The target is the purine-binding chemotaxis protein CheW from a Chloroflexota bacterium. CheW proteins couple chemoreceptors to the kinase CheA.

Target sequence: MSMQGEEFTEAELLALELEKRNSERAGENSPEPDVTLLTFYLGDEWFGILLEQIKVVARMLEVTQVPGASNYILGVVNYRSAIYPLIDLHKMFELIPSLPTRASRIVIINHEHHPFGILVDSTTEVKHVRQSELNKQVDSSSGISNYINAEISLDSKMLGVLNIEAILRMIAGADQS

Starting binder, a 63-residue minibinder: MFTEKIKKNDKKADKSIKILFKIIYGEIAKSKLSSSEKEEKLKNLEETFIKVLEKAKKEEEEQ

The site centers on target strands bearing Val76, Ile83, Tyr84 and Pro85. Around them lie loops containing Glu62 to Ala69, Ser81 and His113 to Pro115, and a helix ending near Ala172.

All structures and effects here are computed rather than measured, each effect coming from a comparison of predicted interfaces. Every design is made from, and compared with, the reference, which is the best binder so far.

## Design 1: L20Y, F21L and K55E

In the starting binder, Leu20 grazes target Ile73, Val76 and Pro85, Phe21 rests on target Val66, and Lys55 forms a salt bridge with target Glu62. With these three replacements, the predicted affinity falls. No reliable pose emerges. Placing a glutamate opposite Glu62 could cause repulsion, but the three effects cannot be separated.

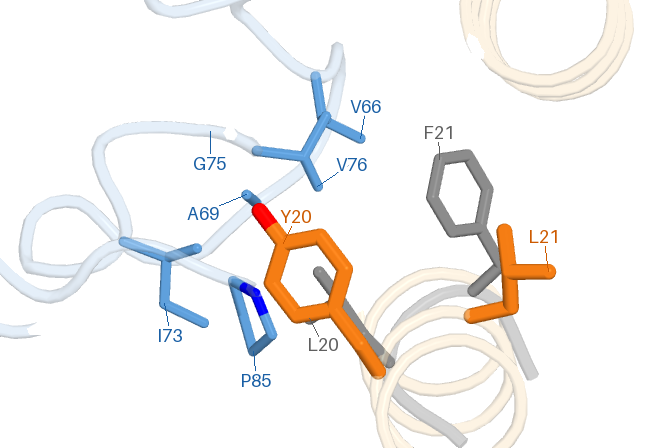
L20Y and F21L near target Val66, Ile73, Val76 and Pro85, with old side chains gray, new ones orange and target residues blue. The close-ups each come from a single predicted structure, whose polar contacts are dashed; the text follows the consensus of the predictions, so the two can differ.

## Design 2: L20I

Binder Leu20, lightly touching the same nonpolar patch, now becomes its isomer. The predicted direction of binding is downward, and the binder's placement is uncertain. Isoleucine is just as hydrophobic but branches closer to the backbone, so shape probably matters here.

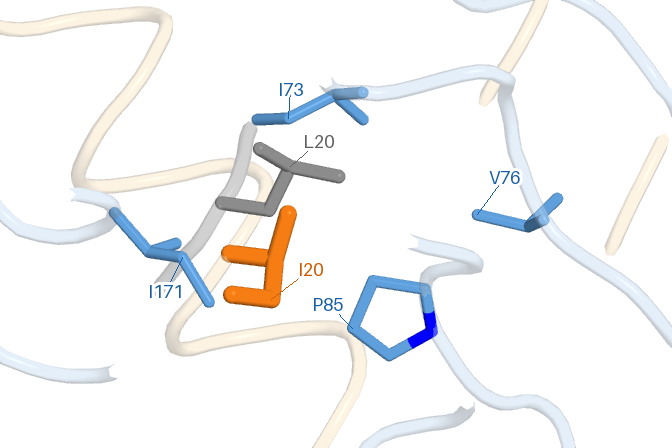
L20I with target Ile73, Val76, Pro85 and Ile171.

## Design 3: E60R

Binder Glu60 lies against target Ser81 and hydrogen-bonds to it through its backbone. Introduced into the binder, E60R leaves the predicted affinity about the same, though without a dependable pose. Tolerance of a charge reversal would fit a contact made mainly by the backbone.

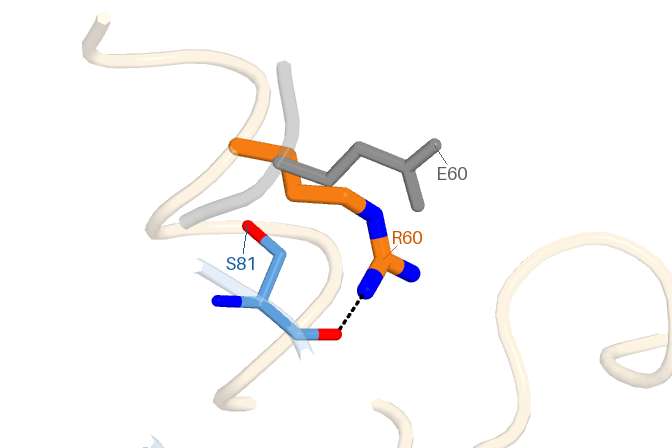
E60R beside target Ser81.

## Design 4: I17T and L20M

Binder Ile17 packs against target Val76, Ile83 and Tyr84, while Leu20 brushes the neighboring patch. With I17T and L20M, the modelled affinity drops, and the complex cannot be placed with confidence. Threonine brings a hydroxyl to a nonpolar surface and methionine is more flexible than leucine; either could be responsible.

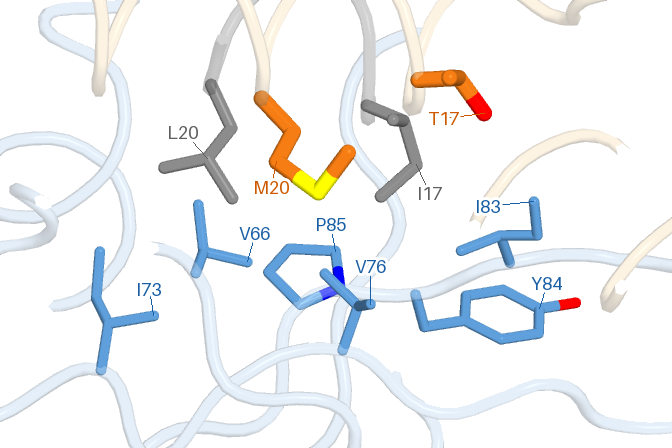
I17T and L20M, laid onto the earlier design's pose, with target Ile73, Val76, Ile83, Tyr84 and Pro85.

## Design 5: L20Y

Tyrosine alone replaces binder Leu20 at the edge of target Ile73, Val76 and Pro85. Predicted binding moves downward, with no trustworthy pose. This replacement therefore carries a cost even without its partners from design 1. Together with the isoleucine result, it suggests a space that suits leucine better than a bulky ring or a β-branched side chain.

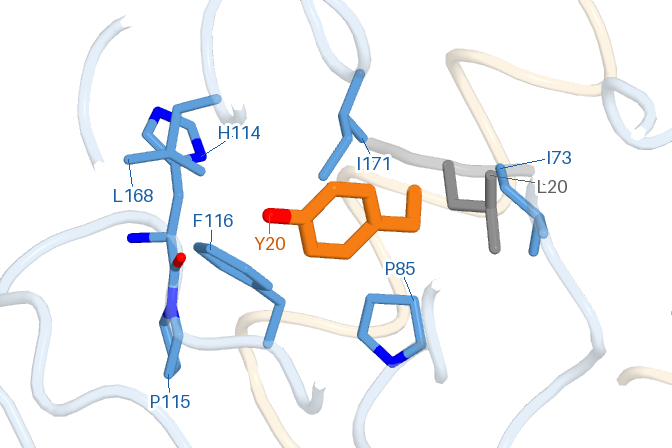
L20Y with target Ile73, Pro85, Phe116 and Ile171.

## Design 6: I24K and A56L

Binder Ile24 lies on target Gly68 and Ala69, and binder Ala56 on target Ile83. Introduced together, I24K and A56L compromise the predicted affinity. The binding geometry is unresolved. A charge against the uncharged loop or extra bulk against Ile83 might each explain the loss.

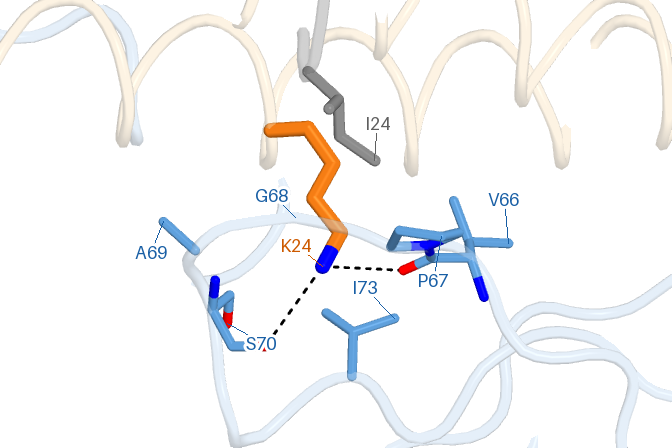
I24K beside the target loop from Val66 to Ser70.

## Design 7: A56N

The methyl group of binder Ala56, which meets target Ile83, gives way to an amide side chain. With A56N, the expected affinity falls, and no firm pose is found. Both asparagine and the leucine of design 6 exceed alanine in size, so the helix may need a small residue to approach the strand.

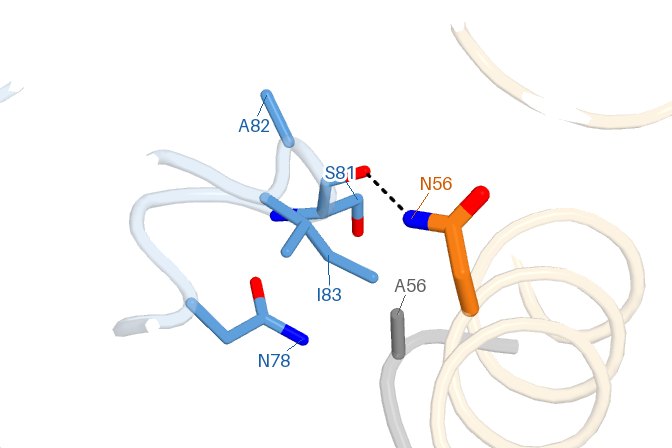
A56N with target Asn78, Ser81, Ala82 and Ile83.

## Design 8: A13W and I17E

Binder Ala13, in a loop, touches target Ala82, and binder Ile17 covers target Val76, Ile83 and Tyr84. For this pair, the computed trend in binding is downward. The model offers no secure arrangement. Burying a carboxylate on nonpolar residues is usually costly, although the large tryptophan may also interfere.

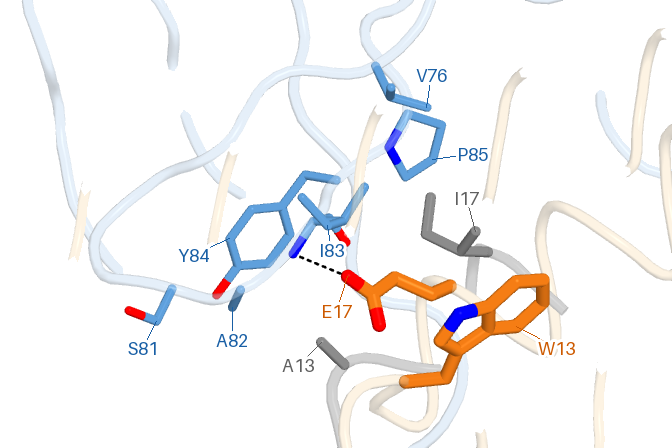
A13W and I17E with target Val76, Ala82, Ile83 and Tyr84.

## Design 9: K12F

Binder Lys12, in the first helix, has no steady contact with the target. Introduced into the binder, K12F improves the predicted affinity, and this design becomes the reference. Phe12 packs on target Ser81, while binder Glu60 loses its packing there and binder Lys55 gains a hydrogen bond to target Thr64. The ring probably offers the Ser81 loop a firmer surface than a mobile lysine does.

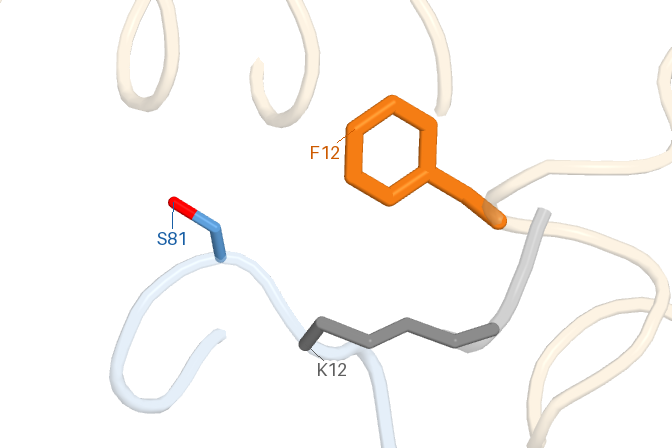
K12F beside target Ser81, with the old binder laid onto the new pose.

## Design 10: N44A

Binder Asn44, in the third helix, leans on target Pro67. With N44A, the predicted affinity stays about where it was, and the reference is kept. Alanine still reaches the proline, so the amide seems dispensable. The Phe12 contact with target Ser81 and the Lys55 bond to target Thr64 disappear without evident cost.

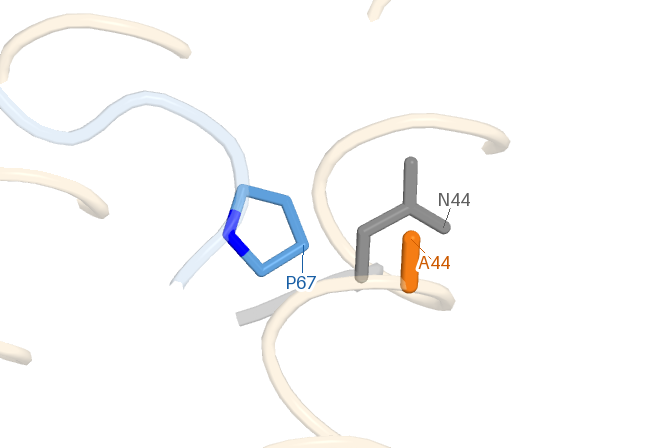
N44A against target Pro67.

## Design 11: E60Y

In the reference, binder Glu60 only skims target Ser81. Predicted binding shows no clear shift with E60Y, which is not retained. Tyr60 packs on Ser81 and makes a backbone hydrogen bond to it, while binder Lys55 loses its bond to target Thr64. The gains and the loss may offset one another.

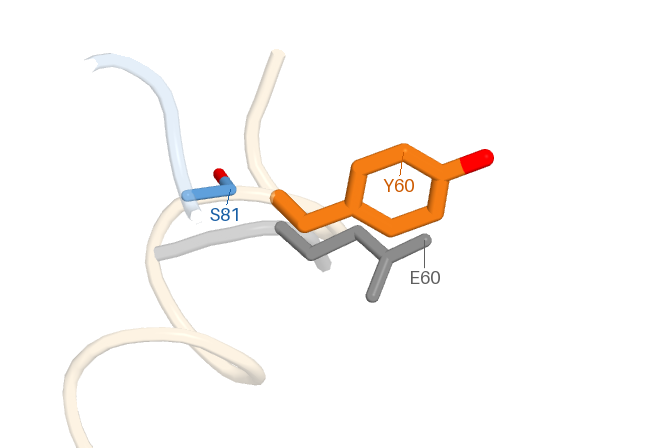
E60Y beside target Ser81.

## Design 12: G26N, L45M and T48S

Binder Gly26 makes no lasting target contact, Leu45 grazes target Val66 and Pro67, and Thr48 packs on both. Introduced together, these replacements severely compromise the predicted affinity, leaving no credible pose. Serine lacks the threonine methyl that may cover this nonpolar loop, but the other two replacements could equally disturb the packing of the binder's helices.

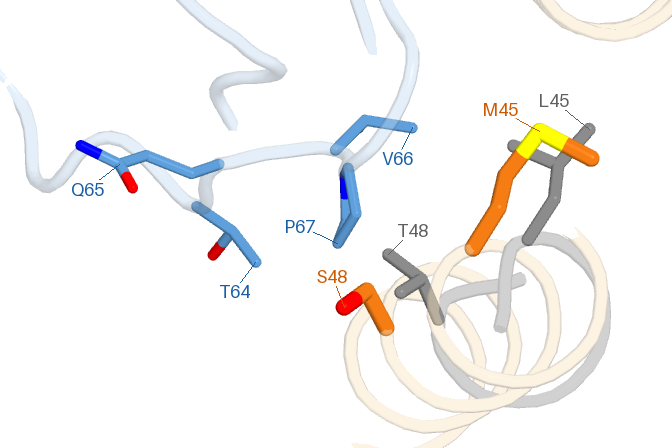
L45M and T48S along target Thr64 to Pro67.

## Design 13: F21N

The ring of binder Phe21 sits on target Val66. With F21N, the modelled affinity falls steeply, and the binder has no well-defined position. A small polar amide presumably cannot stand in for this hydrophobic cover, and the ring may also help organize the binder itself.

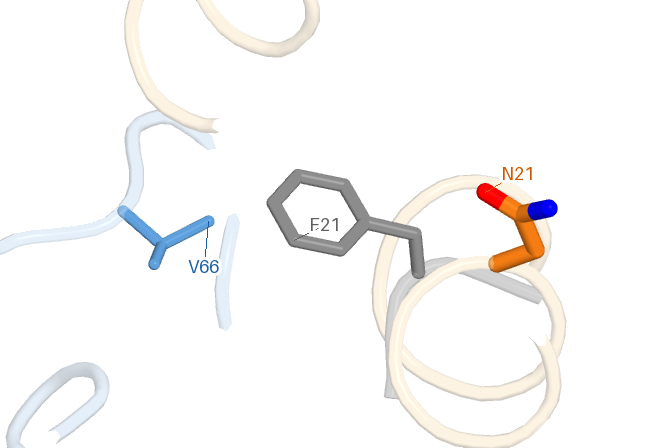
F21N beside target Val66.

## Design 14: I17A and I24V

In the reference, binder Ile17 contacts target Ile83, and binder Ile24 contacts target Val66, Gly68 and Ala69. The predicted direction for I17A with I24V is upward, and both enter the reference.

Ala17 still meets Ile83, and Val24 keeps Gly68 and Ala69 but leaves Val66. Binder Phe12, Thr48 and Lys55 lose contacts with target Ser81, Val66 and Thr64, respectively, so the contacts do not explain the gain. Smaller side chains that remain nonpolar, unlike the threonine, glutamate and lysine tried earlier, may let the helix settle better. Neither replacement can be credited alone.

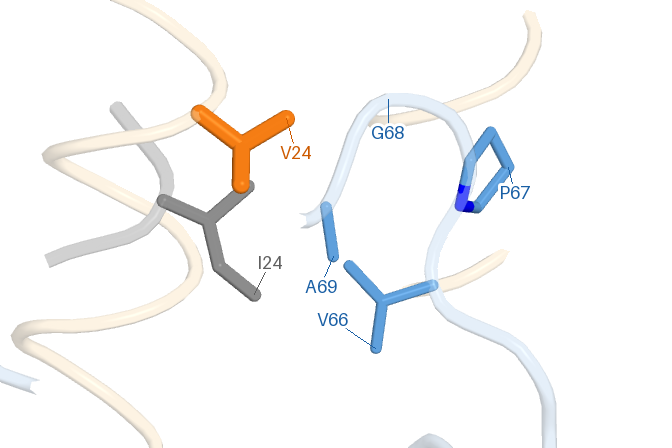
I24V against target Val66 to Ala69.

## Design 15: I6V

Binder Ile6 belongs to the first helix and has no regular contact with the target. Introduced into the binder, I6V lowers the expected affinity. Val6 likewise stays off the interface, and binder Glu60 gains a backbone hydrogen bond to target Ser81. Neither observation accounts for the decline, which may arise within the binder.

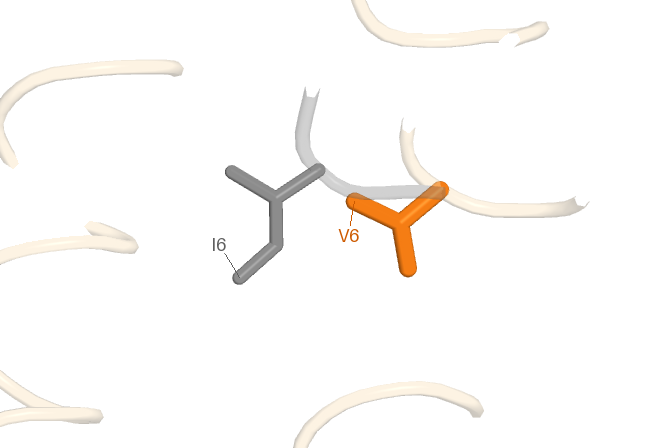
I6V, with no target residue close enough to be drawn.

## Design 16: E59D

Binder Glu59 hydrogen-bonds to target Asn78. With E59D, the predicted affinity falls. Asp59 preserves that bond, but the salt bridge from binder Lys55 to target Glu62 is lost. The shorter side chain may reach Asn78 only by shifting the helix.

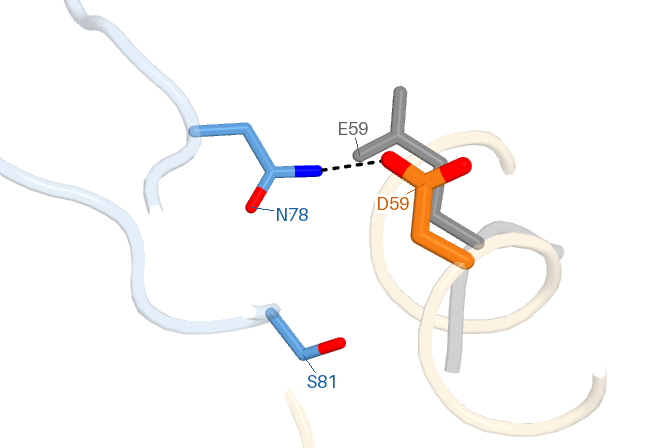
E59D with target Asn78 and Ser81.

## Design 17: D14T, I19L and I23H

Binder Asp14, in a loop, packs on target Pro115; Ile19 barely reaches target His114; and Ile23 rests on target Ala172. For these three replacements, predicted binding moves sharply upward, and the design becomes the reference.

Thr14 packs on target Ile83, Tyr84 and Pro115, and hydrogen-bonds to the Ile83 backbone through both its main chain and its side chain. Binder Phe12 also pairs with that backbone and regains target Ser81, while binder Ala17 adds target Pro85. Leu19 and His23 both pack on target Ala172, with His23 bonding to its backbone.

The loop thus pairs with the target strand much as a short β-strand would, a geometry that suits threonine. This is a plausible source of the gain, though no replacement is tested separately.

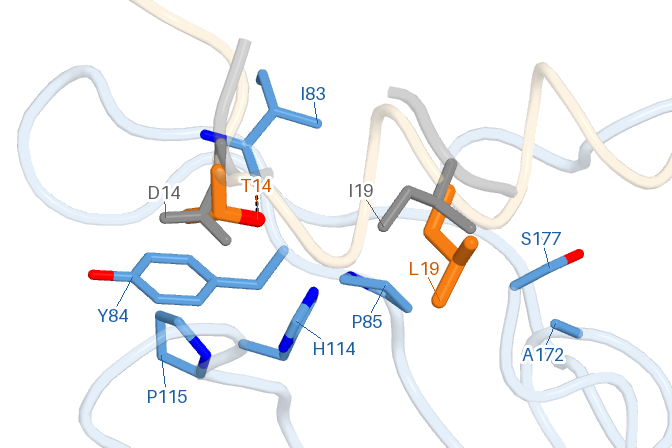
D14T and I19L with target Ile83, Tyr84, Pro85, His114, Pro115 and Ala172.

## Design 18: E60D

Binder Glu60 now holds target Ser81 through a backbone hydrogen bond. Introduced into this reference, E60D compromises the computed affinity. Asp60 keeps the bond and packs on Ser81, but neighboring binder Glu59 loses its hydrogen bonds to the serine's side chain and backbone. Arginine and tyrosine are tolerated here in earlier references, so the cost may lie in aspartate's weak helix preference or in the changed interface.

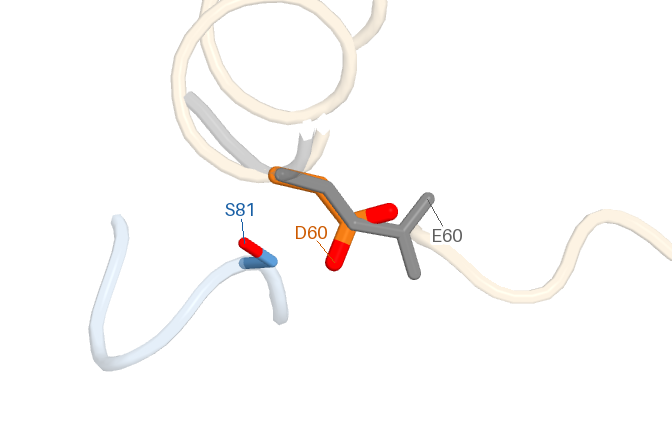
E60D beside target Ser81.

## Design 19: A29E

Binder Ala29, in the second helix, makes no consistent target contact. With A29E, the predicted affinity falls. Glu29 also stays clear of the target, yet binder Glu59 again loses both bonds to target Ser81. The effect appears indirect, and its route is unclear.

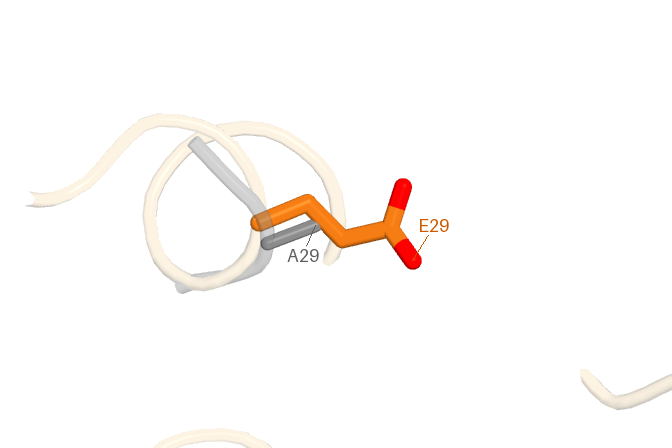
A29E, with no target residue near enough to be drawn.

## What the target favors

Design 17 is the best overall, carrying K12F, D14T, I17A, I19L, I23H and I24V. Its interface is confidently modelled, and its predicted binding is far better than that of the starting binder.

Final sequence: MFTEKIKKNDKFATKSAKLLFKHVYGEIAKSKLSSSEKEEKLKNLEETFIKVLEKAKKEEEEQ

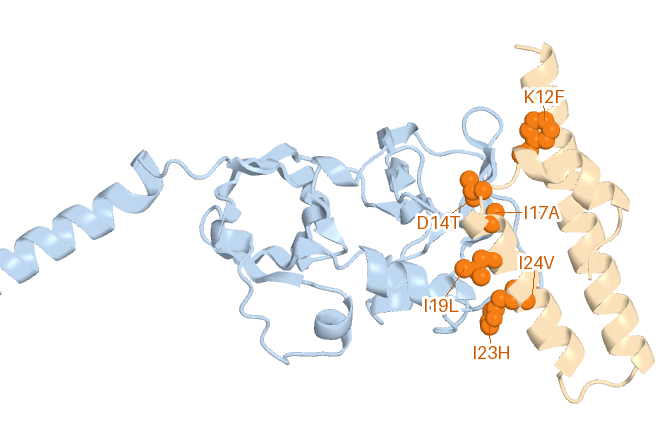
The whole final complex, with the target pale blue, the binder pale orange and side chains that differ from the start as orange spheres.

The predictions favor a binder that pairs with the backbone of target Ile83, here through Phe12 and Thr14, and covers the surrounding nonpolar surface with well-fitted side chains. Binder Leu20 suits target Ile73, Pro85 and Ile171, and Phe21 suits target Val66. Small nonpolar residues are favored at binder positions 17 and 24, at least as a pair, and alanine at 56, where Ala56 joins Val52 against target Ile83. Binder Leu19 and His23, introduced with Thr14, cover target Ala172.

Polar contacts complete the rim: binder Ser16 with the backbone of target Pro115, Lys55 with target Glu62, and Glu59 with target Asn78 and Ser81. Binder position 44 tolerates alanine.

The predictions argue against isoleucine or tyrosine at binder position 20, asparagine at 21 or 56, and shortening Glu59 or Glu60 to aspartate. They also favor keeping binder Ile6 and Ala29, although neither has a steady contact with the target.